Swapping residues in a nanobody against a B box-type domain

The target is a B box-type domain-containing protein from Thermodesulfobacteriota.

Target sequence: MEKEKRKKKKLAPGICDFCGEESPLCYICTHCEFTICQRCFIEHQKLFTRTGVTWVCPNCLNWETL

Starting nanobody, numbered sequentially like the target: QVQLVESGGGSAQPGGSLRLSCAVSGSISDINFFGWFRQAPGKQRELVARINRKTGRTNYADSVKGRFTISRDNGWNTVYLQSNSLKPEDSAVYYCNVLTFYIEYDSIEQYWGQGTQVTVSS

The two are predicted to dock like this:
Amino acid sequence: MEKEKRKKKKLAPGICDFCGEESPLCYICTHCEFTICQRCFIEHQKLFTRTGVTWVCPNCLNWETL
Amino acid sequence: QVQLVESGGGSAQPGGSLRLSCAVSGSISDINFFGWFRQAPGKQRELVARINRKTGRTNYADSVKGRFTISRDNGWNTVYLQSNSLKPEDSAVYYCNVLTFYIEYDSIEQYWGQGTQVTVSS
């Protein structure tokens, strides 16, 4: 049985849900696992309501810390 | 511009199954994600399952992995949630949801159905 806390990584390799491409580091929502590569995150910061230390997941609308 | 109508809710015994359907009308080609959320009395609405229209990738809440399956017809006119091995804690109103990115305006848009009740006896 996998440990729950170790499954919820904020930065990990993944497939970007915005562009569909694989990236070695993605921002991952801890609530719904929505996954955004760094390029899309930077290019479309308004979609993610990014501040210097927070962002909002566009899928579940929960906010995240960086 | 998108309308969603859920159906297939009802009562089930523990261990039973229900298949929820979401009829989708409107501008389907612009939709990025289809999802199922649920909300039990006194609790926050939570994601159950989602599917990426462009890639076909699915994601599930840990509490439903292995038991629930999101799927769709070829035209994305209906999205389904096959809910197996139901438990009393699955009792909730289930909502169909779509999310569209409007890149030109750096904005998102979400649409929600009215919900369908699922009740699993304790």

All structures and binding effects here are computed, not measured.

Trial 1 swaps the binder's F to A at position 33 in CDR1, plus D to S at position 106 and Q to H at position 110 in CDR3. The starting design has no reliable pose from which to read contacts. What would you expect this to do to binding, if anything?

Prediction: Probably strengthen it, and this becomes the baseline. H110 hydrogen-bonds to the target's P58 backbone and rests against its L61, while A33 and S106 only graze the target's N59 and L47, respectively. Histidine may supply an anchor, though the swaps share the credit.

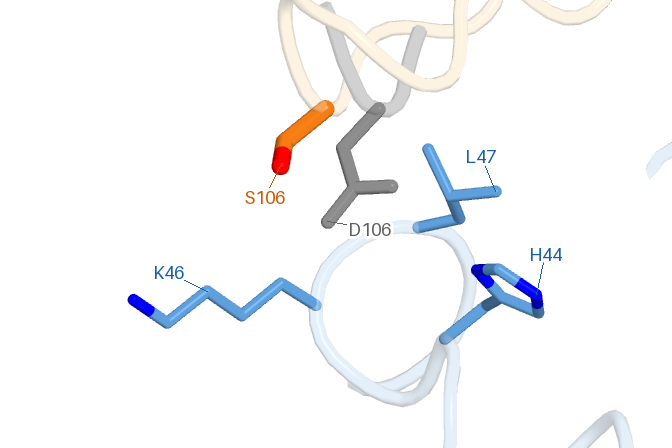
D to S at position 106, with the old side chain gray, the new one orange, and target H44, K46 and L47 blue. Only one of the repeated predictions is pictured each time, with dashes for its possible hydrogen bonds; the text counts only contacts that most of the models share.

Trial 2 swaps I to K at position 108 in CDR3, where isoleucine leans on target L47. Is this an upgrade?

Prediction: Yes, an upgrade, and the new baseline. K108 hydrogen-bonds to the target's L47 backbone and T49 and lies against its P58. Binder F101 shifts from target F48 to L47. Lysine probably suits the site because its long stem can pack while its tip donates hydrogen bonds.

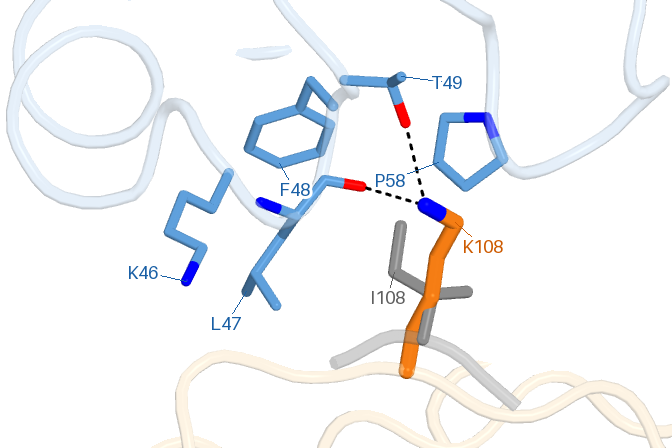
I to K at position 108, with target L47, T49 and P58.

Trial 3 swaps R to L at position 57 in CDR2 and S to N at position 107 in CDR3. R57 forms a salt bridge with target D17 and hydrogen-bonds to the target's T35 and E33 backbone. S107 brushes target L47. Does this leave binding intact?

Prediction: No, it impairs binding severely, and the baseline stands. No dependable pose emerges. Leucine cannot replace arginine's charge or hydrogen bonds, a likely cause, although N107 may contribute.

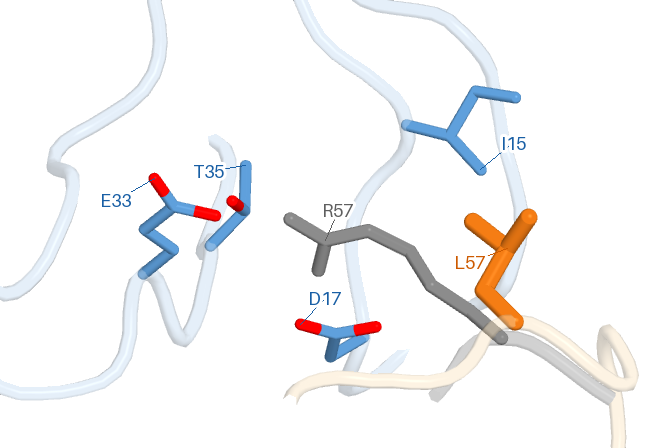
R to L at position 57, with target D17, E33 and T35.

Trial 4 swaps the binder's F to Y at position 34 in CDR1, where it has no lasting contact with the target. Good or bad for binding?

Prediction: Neither, so the swap is not kept. Y34 also stays clear of the target, presumably leaving its hydroxyl without a partner there. Elsewhere, binder K108 settles against target L47, and binder T55 leaves target G20.

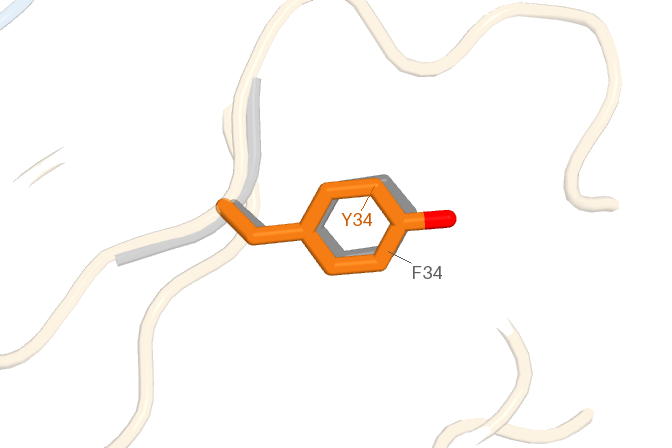
F to Y at position 34, with no target residue near enough to draw.

Trial 5 combines F to Y at position 34 with K to M at position 108 and H to N at position 110. Binder F34 is off the interface, K108 hydrogen-bonds to target L47 and T49, and H110 engages target P58 and L61. Does this strengthen or weaken the complex?

Prediction: It weakens it greatly, and the baseline stays. M108 keeps only the packing against target P58, N110 loses steady contact, and binder F101 leaves target L47. Since Y34 alone changes little, the lost CDR3 contacts are the likely cause.

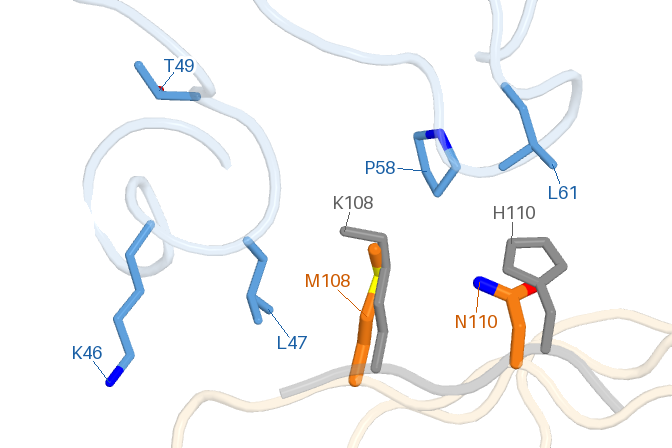
K to M at position 108 and H to N at position 110, with target L47, T49, P58 and L61.

Trial 6 swaps F to V at position 101 and I to W at position 103, both in CDR3. F101 nestles against target F18, L47 and P58, and I103 also meets F18. Which way does affinity move?

Prediction: Sharply downward, so both are dropped. The binder has no trustworthy placement. Valine may underfill this hydrophobic patch while tryptophan crowds it, but the effects cannot be separated.

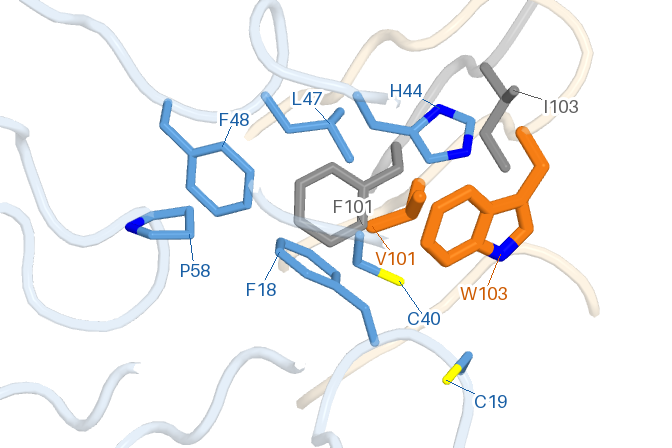
F to V at position 101 and I to W at position 103, with target F18, L47 and P58.

Trial 7 swaps T to R at position 55 in CDR2, with L to F at position 99 and S to N at position 107 in CDR3. T55 sits against target G20, L99 rests on target P58, and S107 skims target L47. What effect on binding would you expect?

Prediction: Probably a much weaker complex, leaving the baseline unchanged. The pose becomes uncertain. Every replacement is larger, so crowding is plausible, but no single swap can be blamed.

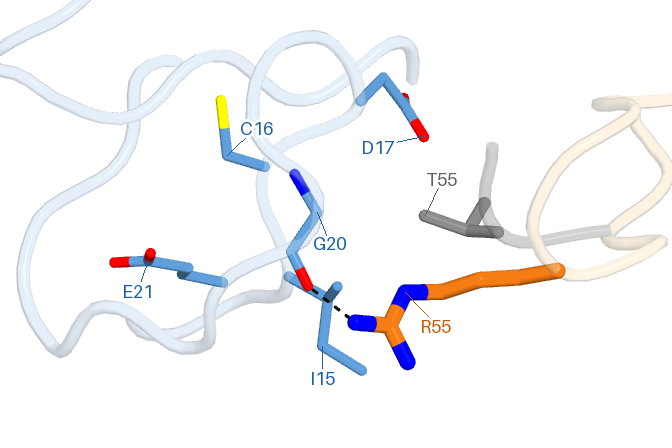
T to R at position 55, with target I15, D17 and G20.

Trial 8 swaps T to V at position 55, the binder residue beside target G20. Is this an upgrade?

Prediction: No, more of a sidegrade, and it is not adopted. V55 touches target I15, D17 and G20, and binder K54 gains packing against target F18 and G20. Binder R57 trades its hydrogen bonds to target E33 and T35 for bonding to the I15 backbone. Valine matches threonine's size, and the gains and losses seem to cancel.

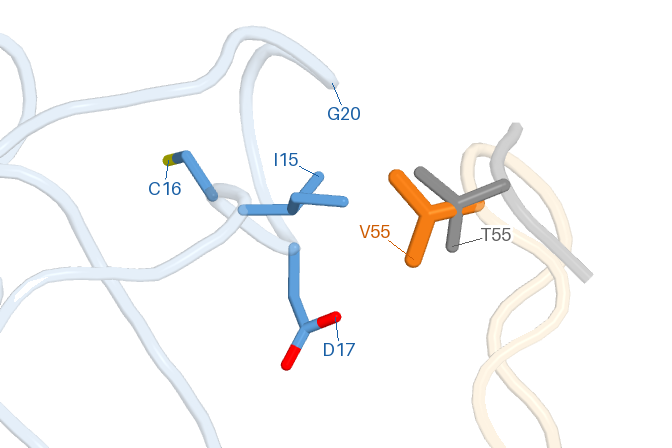
T to V at position 55, with target I15, D17 and G20.

Trial 9 swaps R to S at position 50 in CDR2 and L to W at position 99. R50 hydrogen-bonds to the target's P58 backbone and N59, also packing against the latter, while L99 contacts target P58. Does binding survive intact?

Prediction: No, it suffers badly, and neither swap is kept. No credible pose remains. Tryptophan may be too bulky beside the proline, though this trial cannot separate that from the change at position 50.

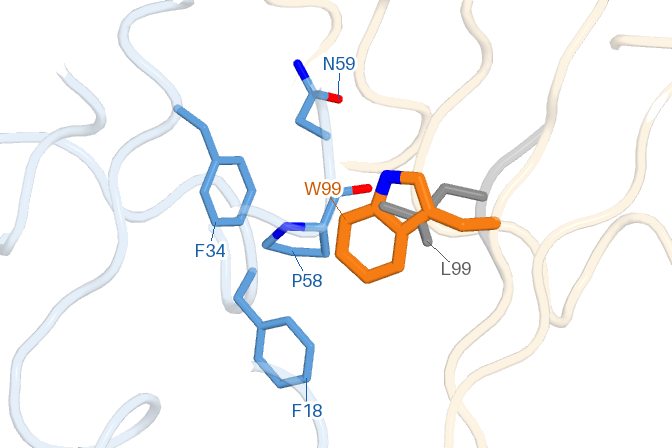
L to W at position 99, with target F18, F34, P58 and N59.

Trial 10 swaps R to G at position 50 and T to I at position 100 in CDR3. R50 hydrogen-bonds to target P58 and N59, whereas T100 has no stable target contact. Good or bad for binding?

Prediction: Good, and both enter the baseline. Neither new residue steadily touches the target. Binder T55 moves from target G20 to I15 and D17, hydrogen-bonding to D17, while framework F37 and L47 of the binder leave target C60 and C32. The contacts do not clearly explain the gain, though the binder may seat differently. R50 appears dispensable here, which casts more suspicion on W99 in trial 9.

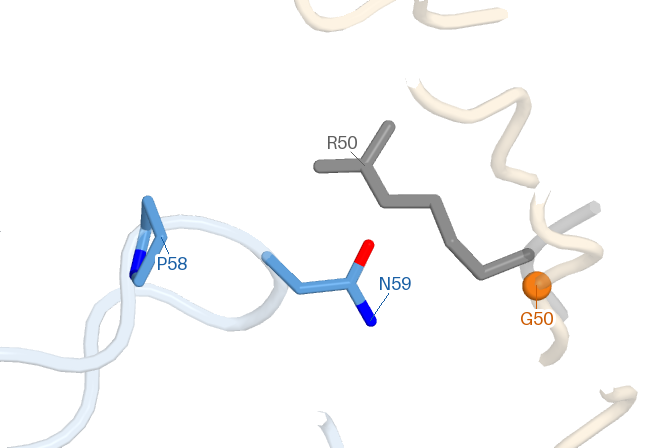
R to G at position 50, with target P58 and N59.

Trial 11 swaps T to I at position 55 and S to N at position 107. T55 now touches target I15 and D17 and hydrogen-bonds to D17, while S107 grazes target L47. Is the complex strengthened or weakened?

Prediction: Greatly weakened, so the baseline holds. I55 contacts target I15, D17 and G20 without the hydrogen bond, although binder N52 gains one to D17. N107 still only grazes the target. The missing hydroxyl might matter, but valine was tolerated on the earlier baseline, so isoleucine's size or N107 could be responsible.

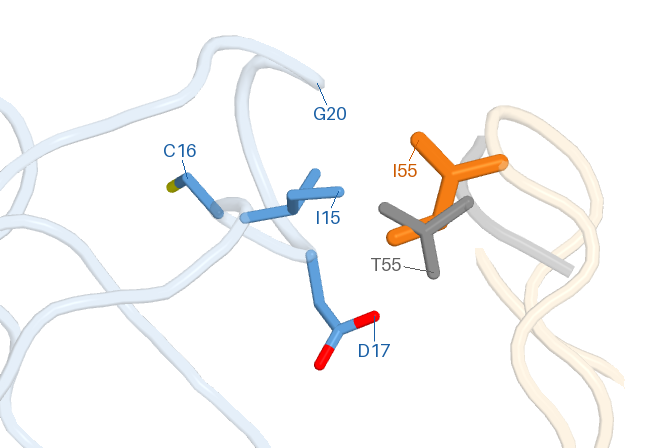
T to I at position 55, with target I15, D17 and G20.

Trial 12 swaps F to Y at position 34 on the current baseline, where this binder residue still lacks steady target contact. Which direction does affinity move?

Prediction: Essentially nowhere, and phenylalanine stays. Y34 makes no lasting contact either, suggesting that the hydroxyl is tolerated but idle.

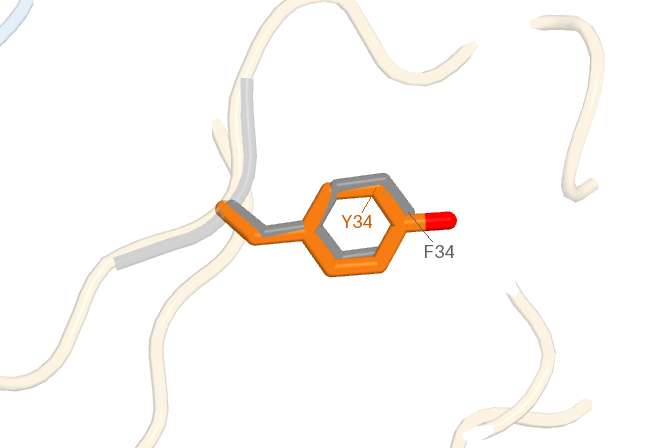
F to Y at position 34, with no target residue within drawing range.

Trial 13 swaps K to T at position 54 in CDR2, F to V at position 101 and S to E at position 107. K54 lightly touches target D17, F18 and C19, F101 lies against target F18, F34, L47 and P58, and S107 brushes target L47. What do you expect for binding?

Prediction: Probably a large loss, and all are discarded. V101 retains target F18 and L47 but misses F34 and P58, and binder R57 stops packing against target D17. T54 and E107 make only glancing contact. The smaller side chain at position 101 is the likeliest cause, though it is not isolated.

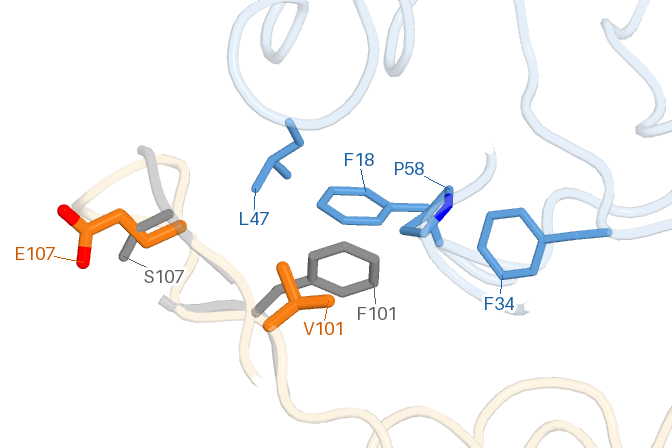
F to V at position 101 and S to E at position 107, with target F18, F34, L47 and P58.

Trial 14 swaps K to R at position 54, L to S at position 99 and K to M at position 108. K54 skims target D17 through C19, L99 rests on target P58, and K108 packs against target L47 and P58 while hydrogen-bonding to the L47 backbone. Is this an upgrade?

Prediction: No, a steep downgrade, and the baseline remains. No reliable pose is found. Serine offers little hydrophobic surface and methionine lacks lysine's amine, so both may loosen the grip around target P58.

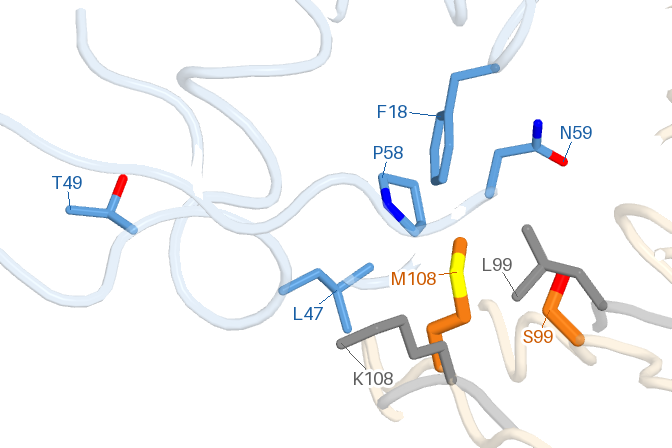
L to S at position 99 and K to M at position 108, with target L47 and P58.

Trial 15 swaps F to Y at position 101, whose ring meets target F18, F34, L47 and P58. Does this leave binding intact?

Prediction: No, it impairs binding heavily and is not kept. Y101 loses target F34 and P58. Binder N32, T55 and R57 lose contacts with target D17, despite new framework contacts elsewhere. This lone swap suggests that the hydrophobic patch cannot accommodate a hydroxyl without shifting the binder.

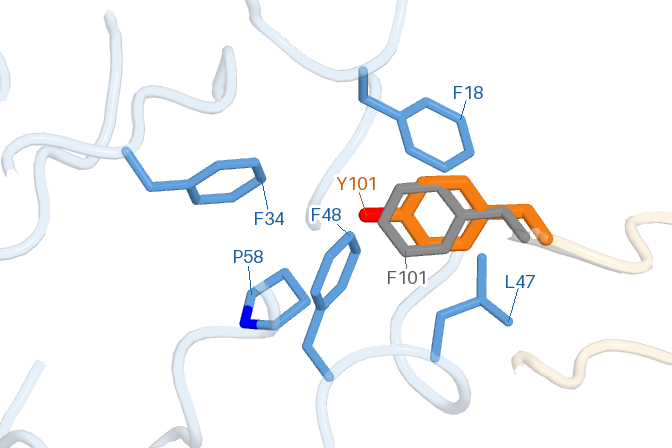
F to Y at position 101, with target F18, F34, L47 and P58.

Trial 16 swaps N to G at position 52 and R to G at position 57 in CDR2, plus F to W at position 101. N52 hydrogen-bonds to the target's D17 backbone, R57 forms a salt bridge with D17 and hydrogen-bonds to target I15 and T35, and F101 occupies the hydrophobic patch. Good or bad for binding?

Prediction: Very bad, and the baseline is retained. The pose is unresolved. The glycines remove polar anchors and tryptophan may overfill the patch, so either change could account for it.

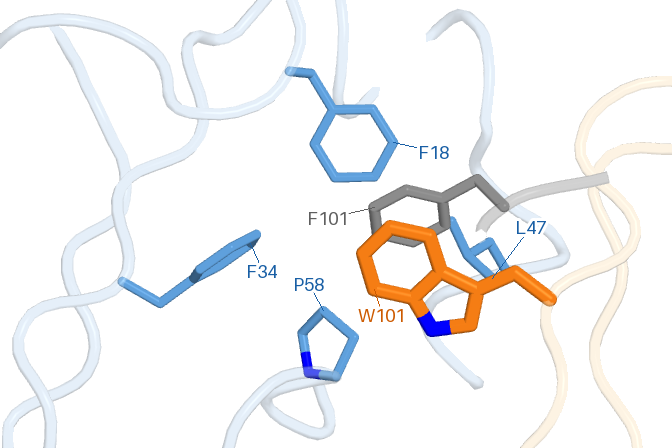
F to W at position 101, with target F18, F34, L47 and P58.

The best design comes from trial 10 and carries A33, G50, I100, S106, K108 and H110. It is predicted to bind far better than the start, with moderate confidence in its interface.

Final sequence: QVQLVESGGGSAQPGGSLRLSCAVSGSISDINAFGWFRQAPGKQRELVAGINRKTGRTNYADSVKGRFTISRDNGWNTVYLQSNSLKPEDSAVYYCNVLIFYIEYSSKEHYWGQGTQVTVSS

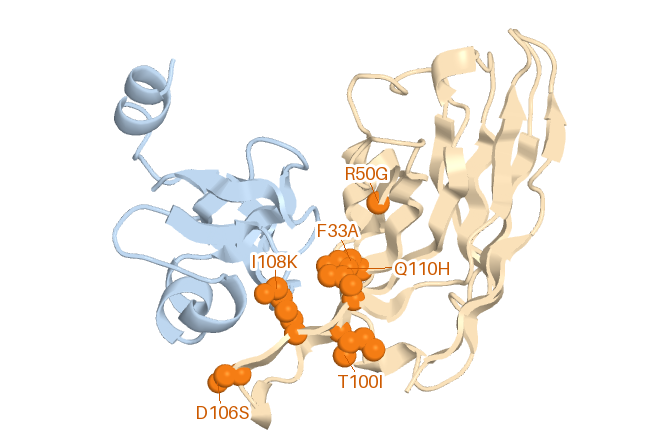
The final complex, with the target pale blue, the binder pale orange and the changed side chains as orange spheres.

The predictions favor a binder that covers the target's hydrophobic F18, F34, L47 and P58 with phenylalanine at position 101, flanked by aliphatic L99 and I103. At the edge of this patch, they favor hydrogen-bond donors that also pack: K108 for the target's L47 backbone and H110 for its P58 backbone and L61. Around target D17, they favor the positive charge of binder R57, supported by polar N32, N52 and T55.

The clearest thing to avoid is tyrosine at position 101. Valine or tryptophan there, aromatics or serine at position 99, methionine at position 108, and replacements for R57 or S107 all accompany large predicted losses, but only in combination with other swaps.